# A nanobody interface on an IS110 family transposase

The most distinctive residue of the site was a histidine, set in a strand beside a hydrophobic helical surface. The target was an IS110 family transposase from Actinomycetes, possibly a single domain of it, and the binder was a nanobody, numbered sequentially along its chain.

Target sequence: MEIVYPRVAAIDVHKKQVTVAIRTPGERAGQRRQQVRKLPTYHRSLREMAAWLVEQGVTHVAMEATGIYWKPVFHALSETDAGPLRP

Starting nanobody: QVQLVESGGGSVQAGGSLRLSCAASGNTSSLQLLGWFRQAPGKEREGVAALDRPDGSTYYADSVKGRFTVSLDNAKNTVYLQMNSLKPEDTALYYCAAAHFVIAGGPLREEPYSYWGQGTQVTVSA

All structures and effects described here were computed, and remain unverified by experiment. Each candidate was made from, and compared with, the best design so far, called the reference.

## CDR3 and its neighbours

The first candidate had isoleucine in place of Phe101, and threonine in place of both Ala104 and Ser114. Its predicted grip on the target was far looser. Phe101 had filled a pocket of target Leu53, Val54, Val58, Val61 and Leu77, while Ala104 and Ser114 had hydrogen-bonded to the backbone of target Val61 and Ser78, respectively. No reliable pose emerged, though isoleucine plausibly underfilled the pocket.

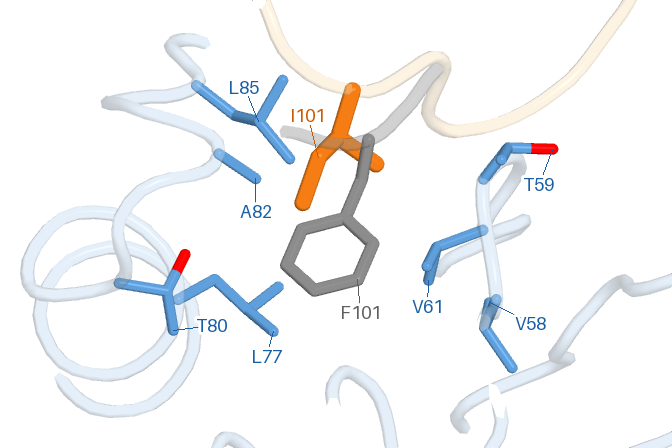
Isoleucine (orange) in place of Phe101 (gray), with target residues (blue) including Val58, Val61 and Leu77. Throughout, dashed lines are the polar contacts of just the one model drawn; some don't hold up in repeat predictions, and the text doesn't count them.

Serine in place of Asp52, aspartate in place of Glu111 and tryptophan in place of Tyr115 brought a loss in predicted affinity. The original residues had met target His60, Phe74 and Asp81, respectively, the first and last through hydrogen bonds. The variant's placement was uncertain, leaving the cause open.

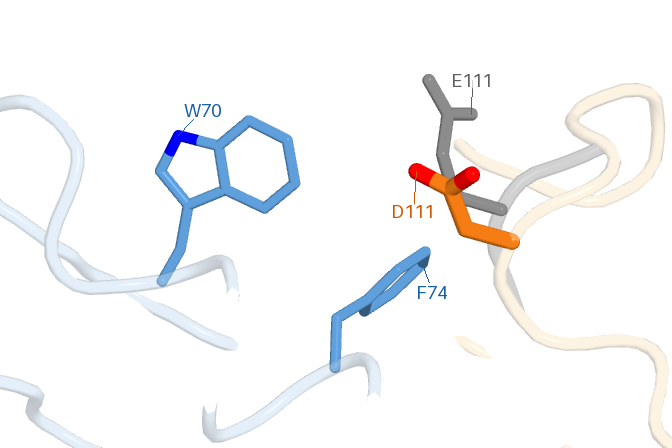
Aspartate in place of Glu111, with target Trp70 and Phe74.

With glycine in place of Val102, computed affinity fell sharply. Valine had rested against target His60 while its backbone paired with target Thr59 and Val61. No dependable pose remained; glycine probably both removed the packing and made this strand-like segment too flexible.

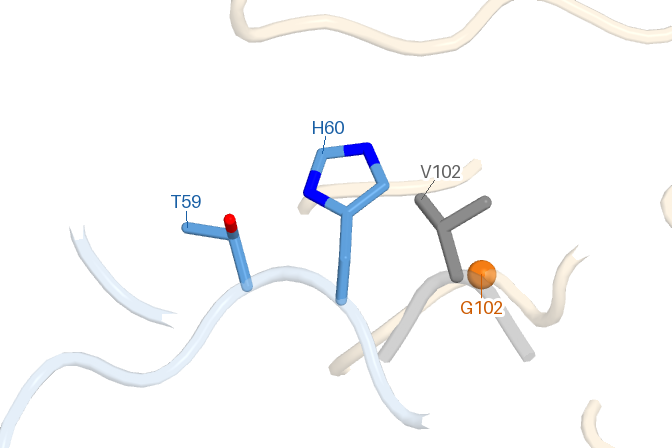
Glycine in place of Val102, laid onto the earlier pose, with target Thr59 and His60.

Leucine in place of Pro54, arginine in place of Phe101 and lysine in place of Pro112 had a strongly unfavorable predicted effect. Pro54 had lain against target Thr59 and His60, and Pro112 against target Phe74. The complex could not be placed securely, but a charge in the hydrophobic pocket was one likely liability.

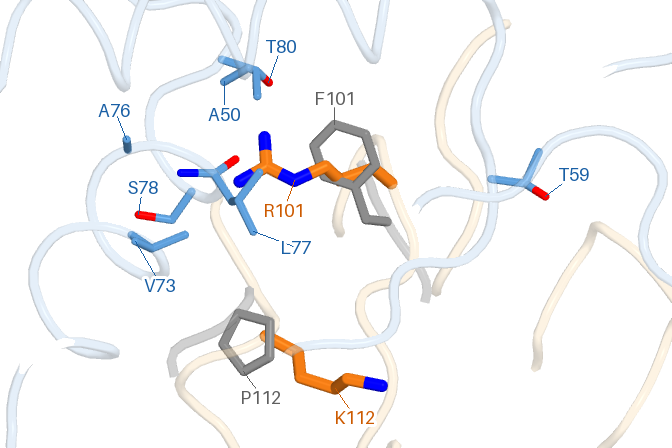
Arginine in place of Phe101 and lysine in place of Pro112, laid onto the earlier pose, with target Ala50, Leu77 and Ser78.

The complex with asparagine in place of Asp52 and isoleucine in place of Glu111 was predicted to bind far less tightly. The replaced residues had contacted target His60 and Phe74, respectively. Without a trustworthy pose, the contacts could not explain the drop.

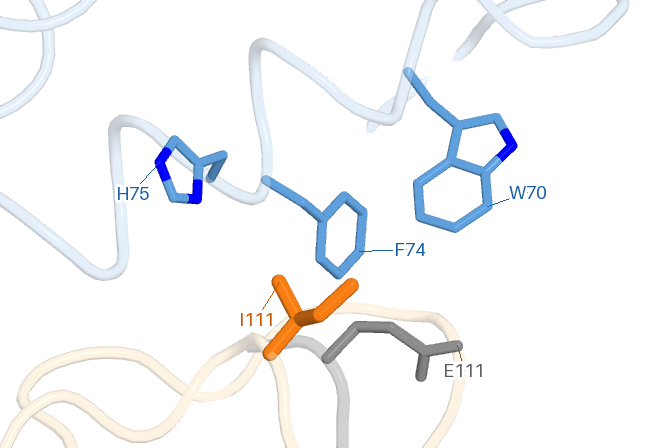
Isoleucine in place of Glu111, with target Trp70, Phe74 and His75.

Phenylalanine in place of Asp52, serine in place of Ile103 and leucine in place of Tyr115 loosened the modelled grip. The pose was unresolved, but the new side chains could not reproduce the hydrogen bonds to target His60 and Asp81, and serine offered target Phe74 little hydrophobic surface.

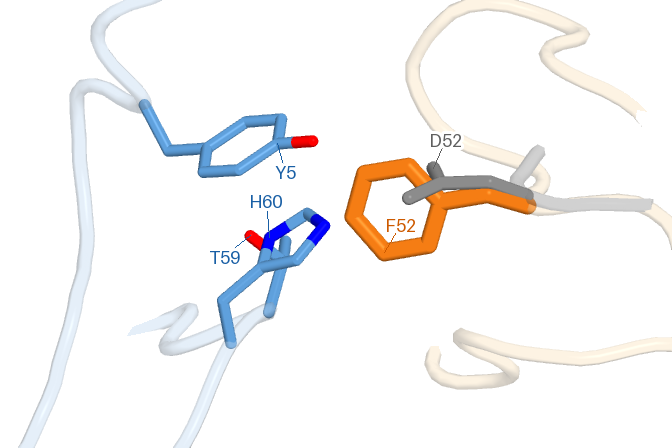
Phenylalanine in place of Asp52, laid onto the earlier pose, with target Tyr5, Thr59 and His60.

## The His60 strand and the Phe74 helix of the target

Phenylalanine in place of Ala104 gave a gain in predicted affinity and became the reference. Apart from its backbone bond to target Val61, alanine had touched only target Ala62. The ring kept both and also covered target Tyr5, His60 and Val61, apparently burying surface that a methyl group could not reach.

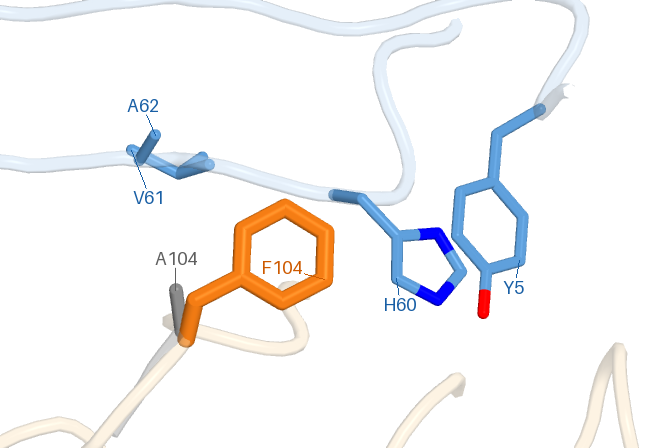
Phenylalanine in place of Ala104, with target Tyr5, His60, Val61 and Ala62.

With asparagine in place of Gln32, glutamate in place of Pro107 and glutamine in place of Pro112, computed affinity rose, and all three changes were carried forward. Positions 32 and 112 still met target Thr59 and Phe74, position 107 still had no stable partner, and Phe101 lost a contact with target Thr80. The contacts did not explain the gain.

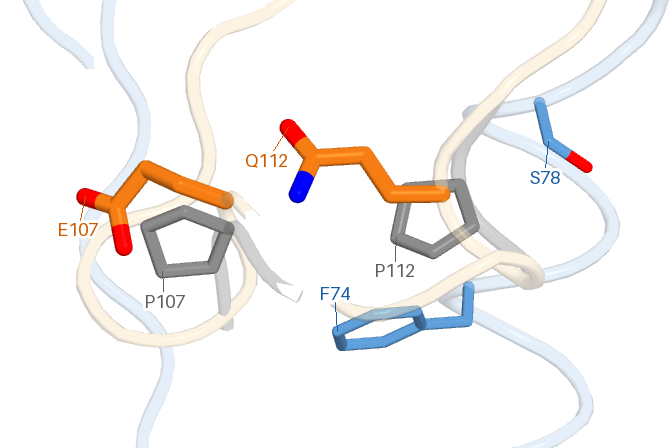
Glutamine in place of Pro112 and glutamate in place of Pro107, with target Phe74 and Ser78.

Glutamate in place of Val102, valine in place of Phe104 and glycine in place of Tyr113 were together highly unfavorable for predicted binding. Tyr113 had only grazed target Ser78, whereas the other two had lined the target's strand. No credible pose was found; the added charge and the missing ring were both plausible causes.

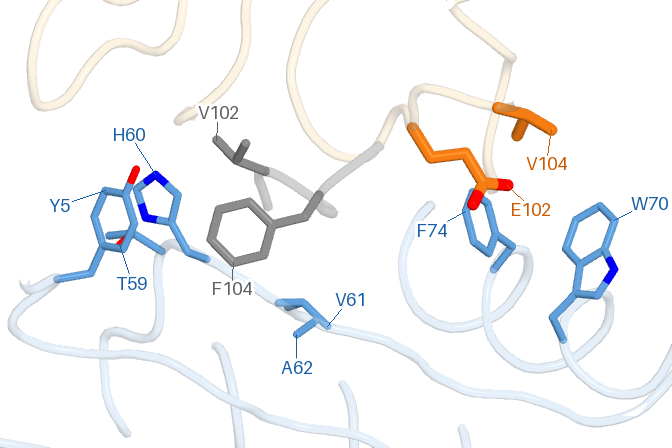
Valine in place of Phe104 and glutamate in place of Val102, laid onto the earlier pose, with target Tyr5, His60 and Val61.

A candidate with threonine in place of Asp52, leucine in place of Glu111 and arginine in place of Ser114 was predicted to bind less tightly. Leucine still met target Phe74, but threonine lost the hydrogen bond to target His60, and arginine exchanged the bond to target Ser78 for packing against target Glu79 and Thr80. Binder Pro54 also left target His60, and Asp55 lost its bond to target Tyr5. The thinner polar network may have accounted for the loss.

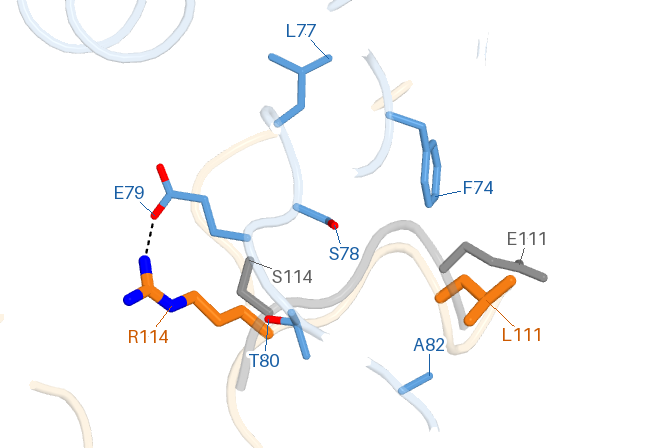
Arginine in place of Ser114 and leucine in place of Glu111, with target Phe74, Ser78, Glu79 and Thr80.

Serine in place of Asp52 and methionine in place of Gly106 tightened the predicted grip, giving a new reference. Serine preserved the hydrogen bond to target His60, and methionine reached target Phe74, where glycine had made no lasting contact. This added packing may have outweighed the loss of binder Asp55's contacts with target Tyr5, although neither change was tried alone.

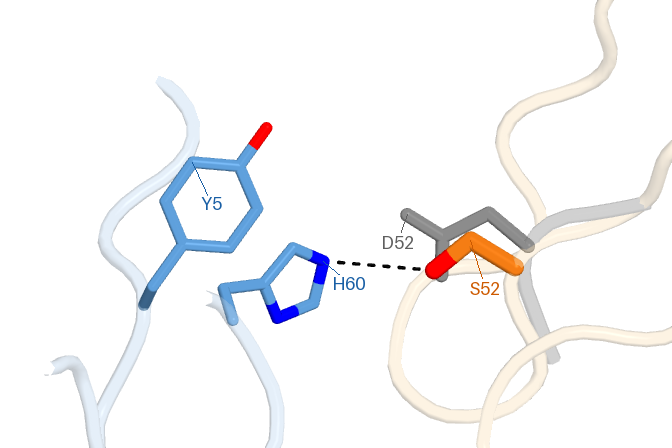
Serine in place of Asp52, with target Tyr5 and His60.

Alanine in place of Phe104 cost predicted affinity. The backbone bond to target Val61 survived, but packing against target Tyr5, His60, Val61 and Ala62 disappeared, as did binder Tyr115's bond to target Thr80. Binder Asp55 regained its hold on target Tyr5 without making up the difference, which again pointed to the ring's value.

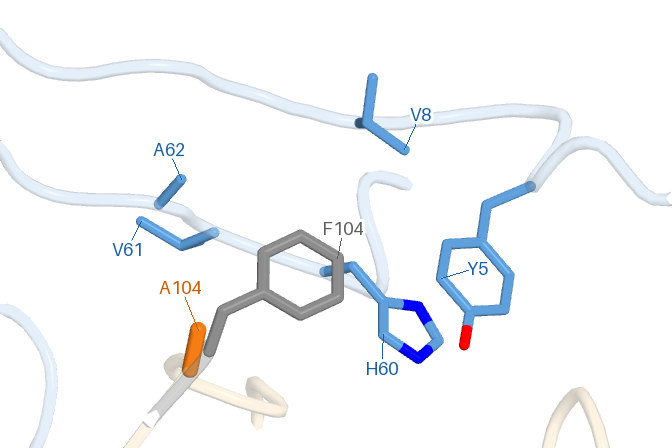
Alanine in place of Phe104, with target Tyr5, His60, Val61 and Ala62.

## The pocket and the rim

With threonine in place of both Asp55 and Ser57, and proline in place of Phe101, computed affinity dropped steeply. Thr55 settled against target Tyr5, Thr57 brushed target Ile3, and binder His100 gained a bond to the backbone of target Val58. Proline, however, retained only target Val61 of the pocket, and the vacated space was the likeliest cause.

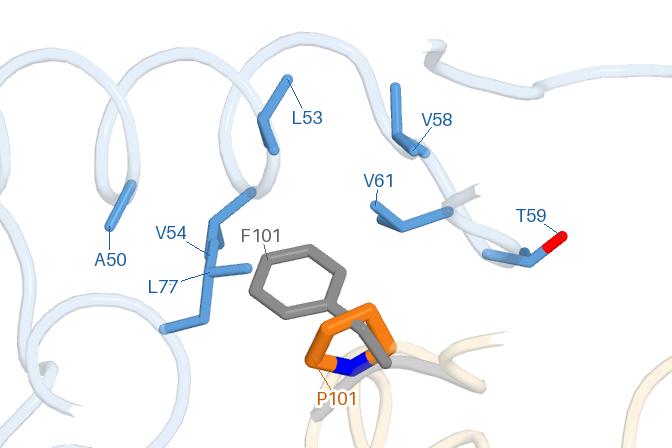
Proline in place of Phe101, with target Leu53, Val54, Val58, Val61 and Leu77.

Glycine in place of Asp55 and isoleucine in place of Arg109 had an unfavorable modelled effect. Glycine gave up faint contacts with target Tyr5 and His60, while isoleucine met target Phe74 where arginine had skimmed target Trp70. These modest shifts offered no clear explanation.

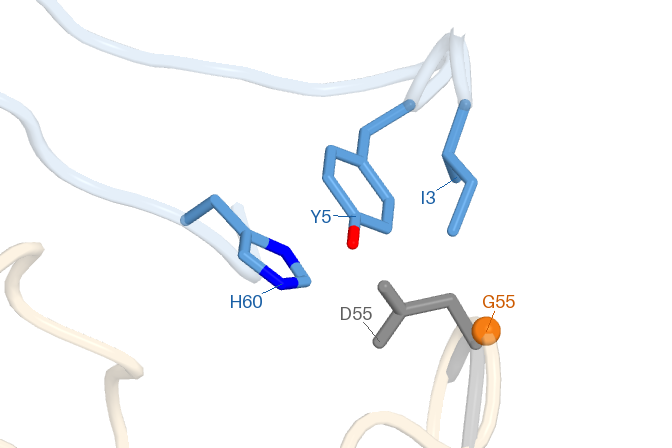
Glycine in place of Asp55, with target Ile3, Tyr5 and His60.

The complex with asparagine in place of Tyr113 was predicted to bind about as tightly as the reference, which was retained. Both side chains made only glancing contact with target Ser78, suggesting that this ring contributed little.

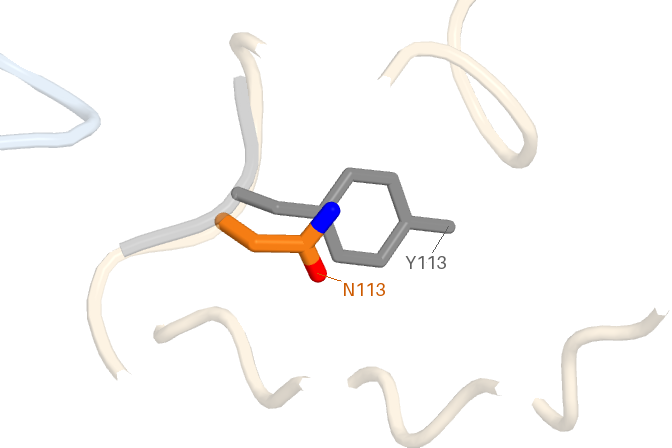
Asparagine in place of Tyr113, with no target residue close enough to be drawn.

Tyrosine in place of Asn32, tryptophan in place of Phe101 and methionine in place of Ile103 weakened the predicted grip. Tyrosine stayed on target Thr59, and methionine added target Val61 to its Phe74 and Leu77 contacts. Tryptophan kept the pocket, extended to target Ala50 and Thr59, and bonded to the backbone of target Val58. Yet binder Ser114 and Tyr115 lost contacts with target Thr80, so the added bulk may have displaced the loop.

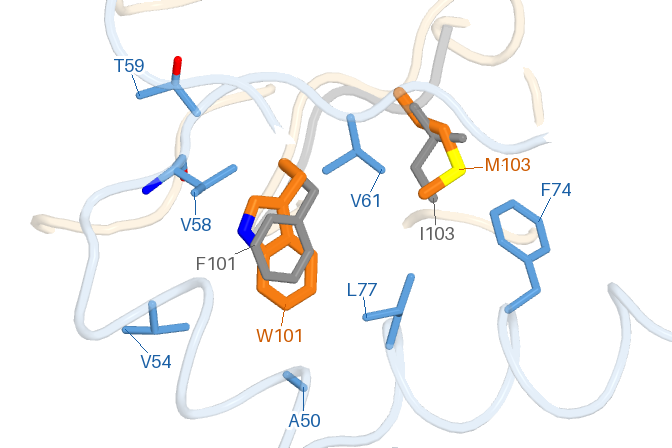
Tryptophan in place of Phe101 and methionine in place of Ile103, with target Ala50, Val58, Phe74 and Leu77.

Valine in place of Ser30, alanine in place of Val102 and glycine in place of Ser114 lowered predicted affinity. Val30 made fuller contact with target Val54, and Ala102 kept both the backbone pairing and the contact with target His60. Glycine lost the bond to target Ser78 and most of the contact with target Thr80, a possible source of the decline.

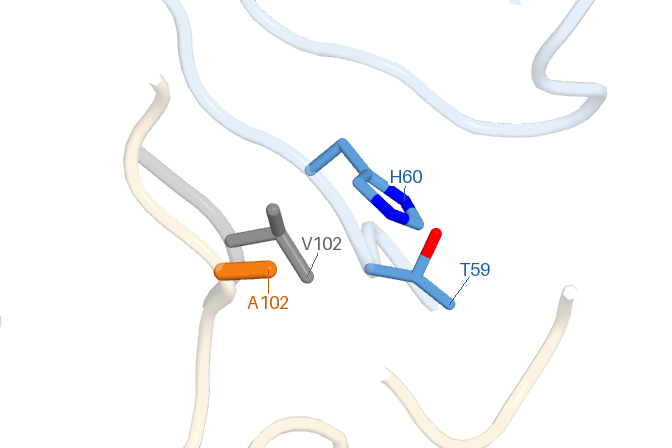
Alanine in place of Val102, with target Thr59 and His60.

## The interface as a whole

The best design carried asparagine in place of Gln32, serine in place of Asp52, phenylalanine in place of Ala104, methionine in place of Gly106, glutamate in place of Pro107 and glutamine in place of Pro112. It was predicted to bind far better than the starting nanobody, with a confidently modelled interface.

Final nanobody: QVQLVESGGGSVQAGGSLRLSCAASGNTSSLNLLGWFRQAPGKEREGVAALSRPDGSTYYADSVKGRFTVSLDNAKNTVYLQMNSLKPEDTALYYCAAAHFVIFGMELREEQYSYWGQGTQVTVSA

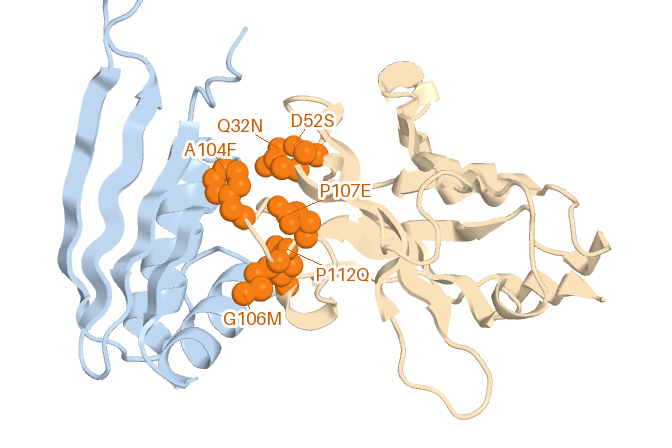
The final complex, with the target pale blue, the binder pale orange and the changed side chains as orange spheres.

The predictions favored an interface carried by binder positions 101 to 104. Phenylalanine suited position 101, in the pocket between target Leu53, Val54, Val58, Val61 and Leu77. Valine at 102 supported backbone pairing with target Thr59 and Val61, and an aromatic ring at 104 covered target Tyr5 and His60. Hydrophobic Ile103 and Met106 complemented target Phe74. At the edges, the favored designs had small hydrogen-bonding residues at 52 and 114, facing target His60 and Ser78, with Tyr115 beside target Thr80.

The predictions most directly disfavored glycine at 102 and alanine at 104. Smaller, larger or charged replacements at 101 also fared poorly, though always alongside other changes. Extra contacts were not enough in candidates that gave up existing ones at the pocket or its polar edges.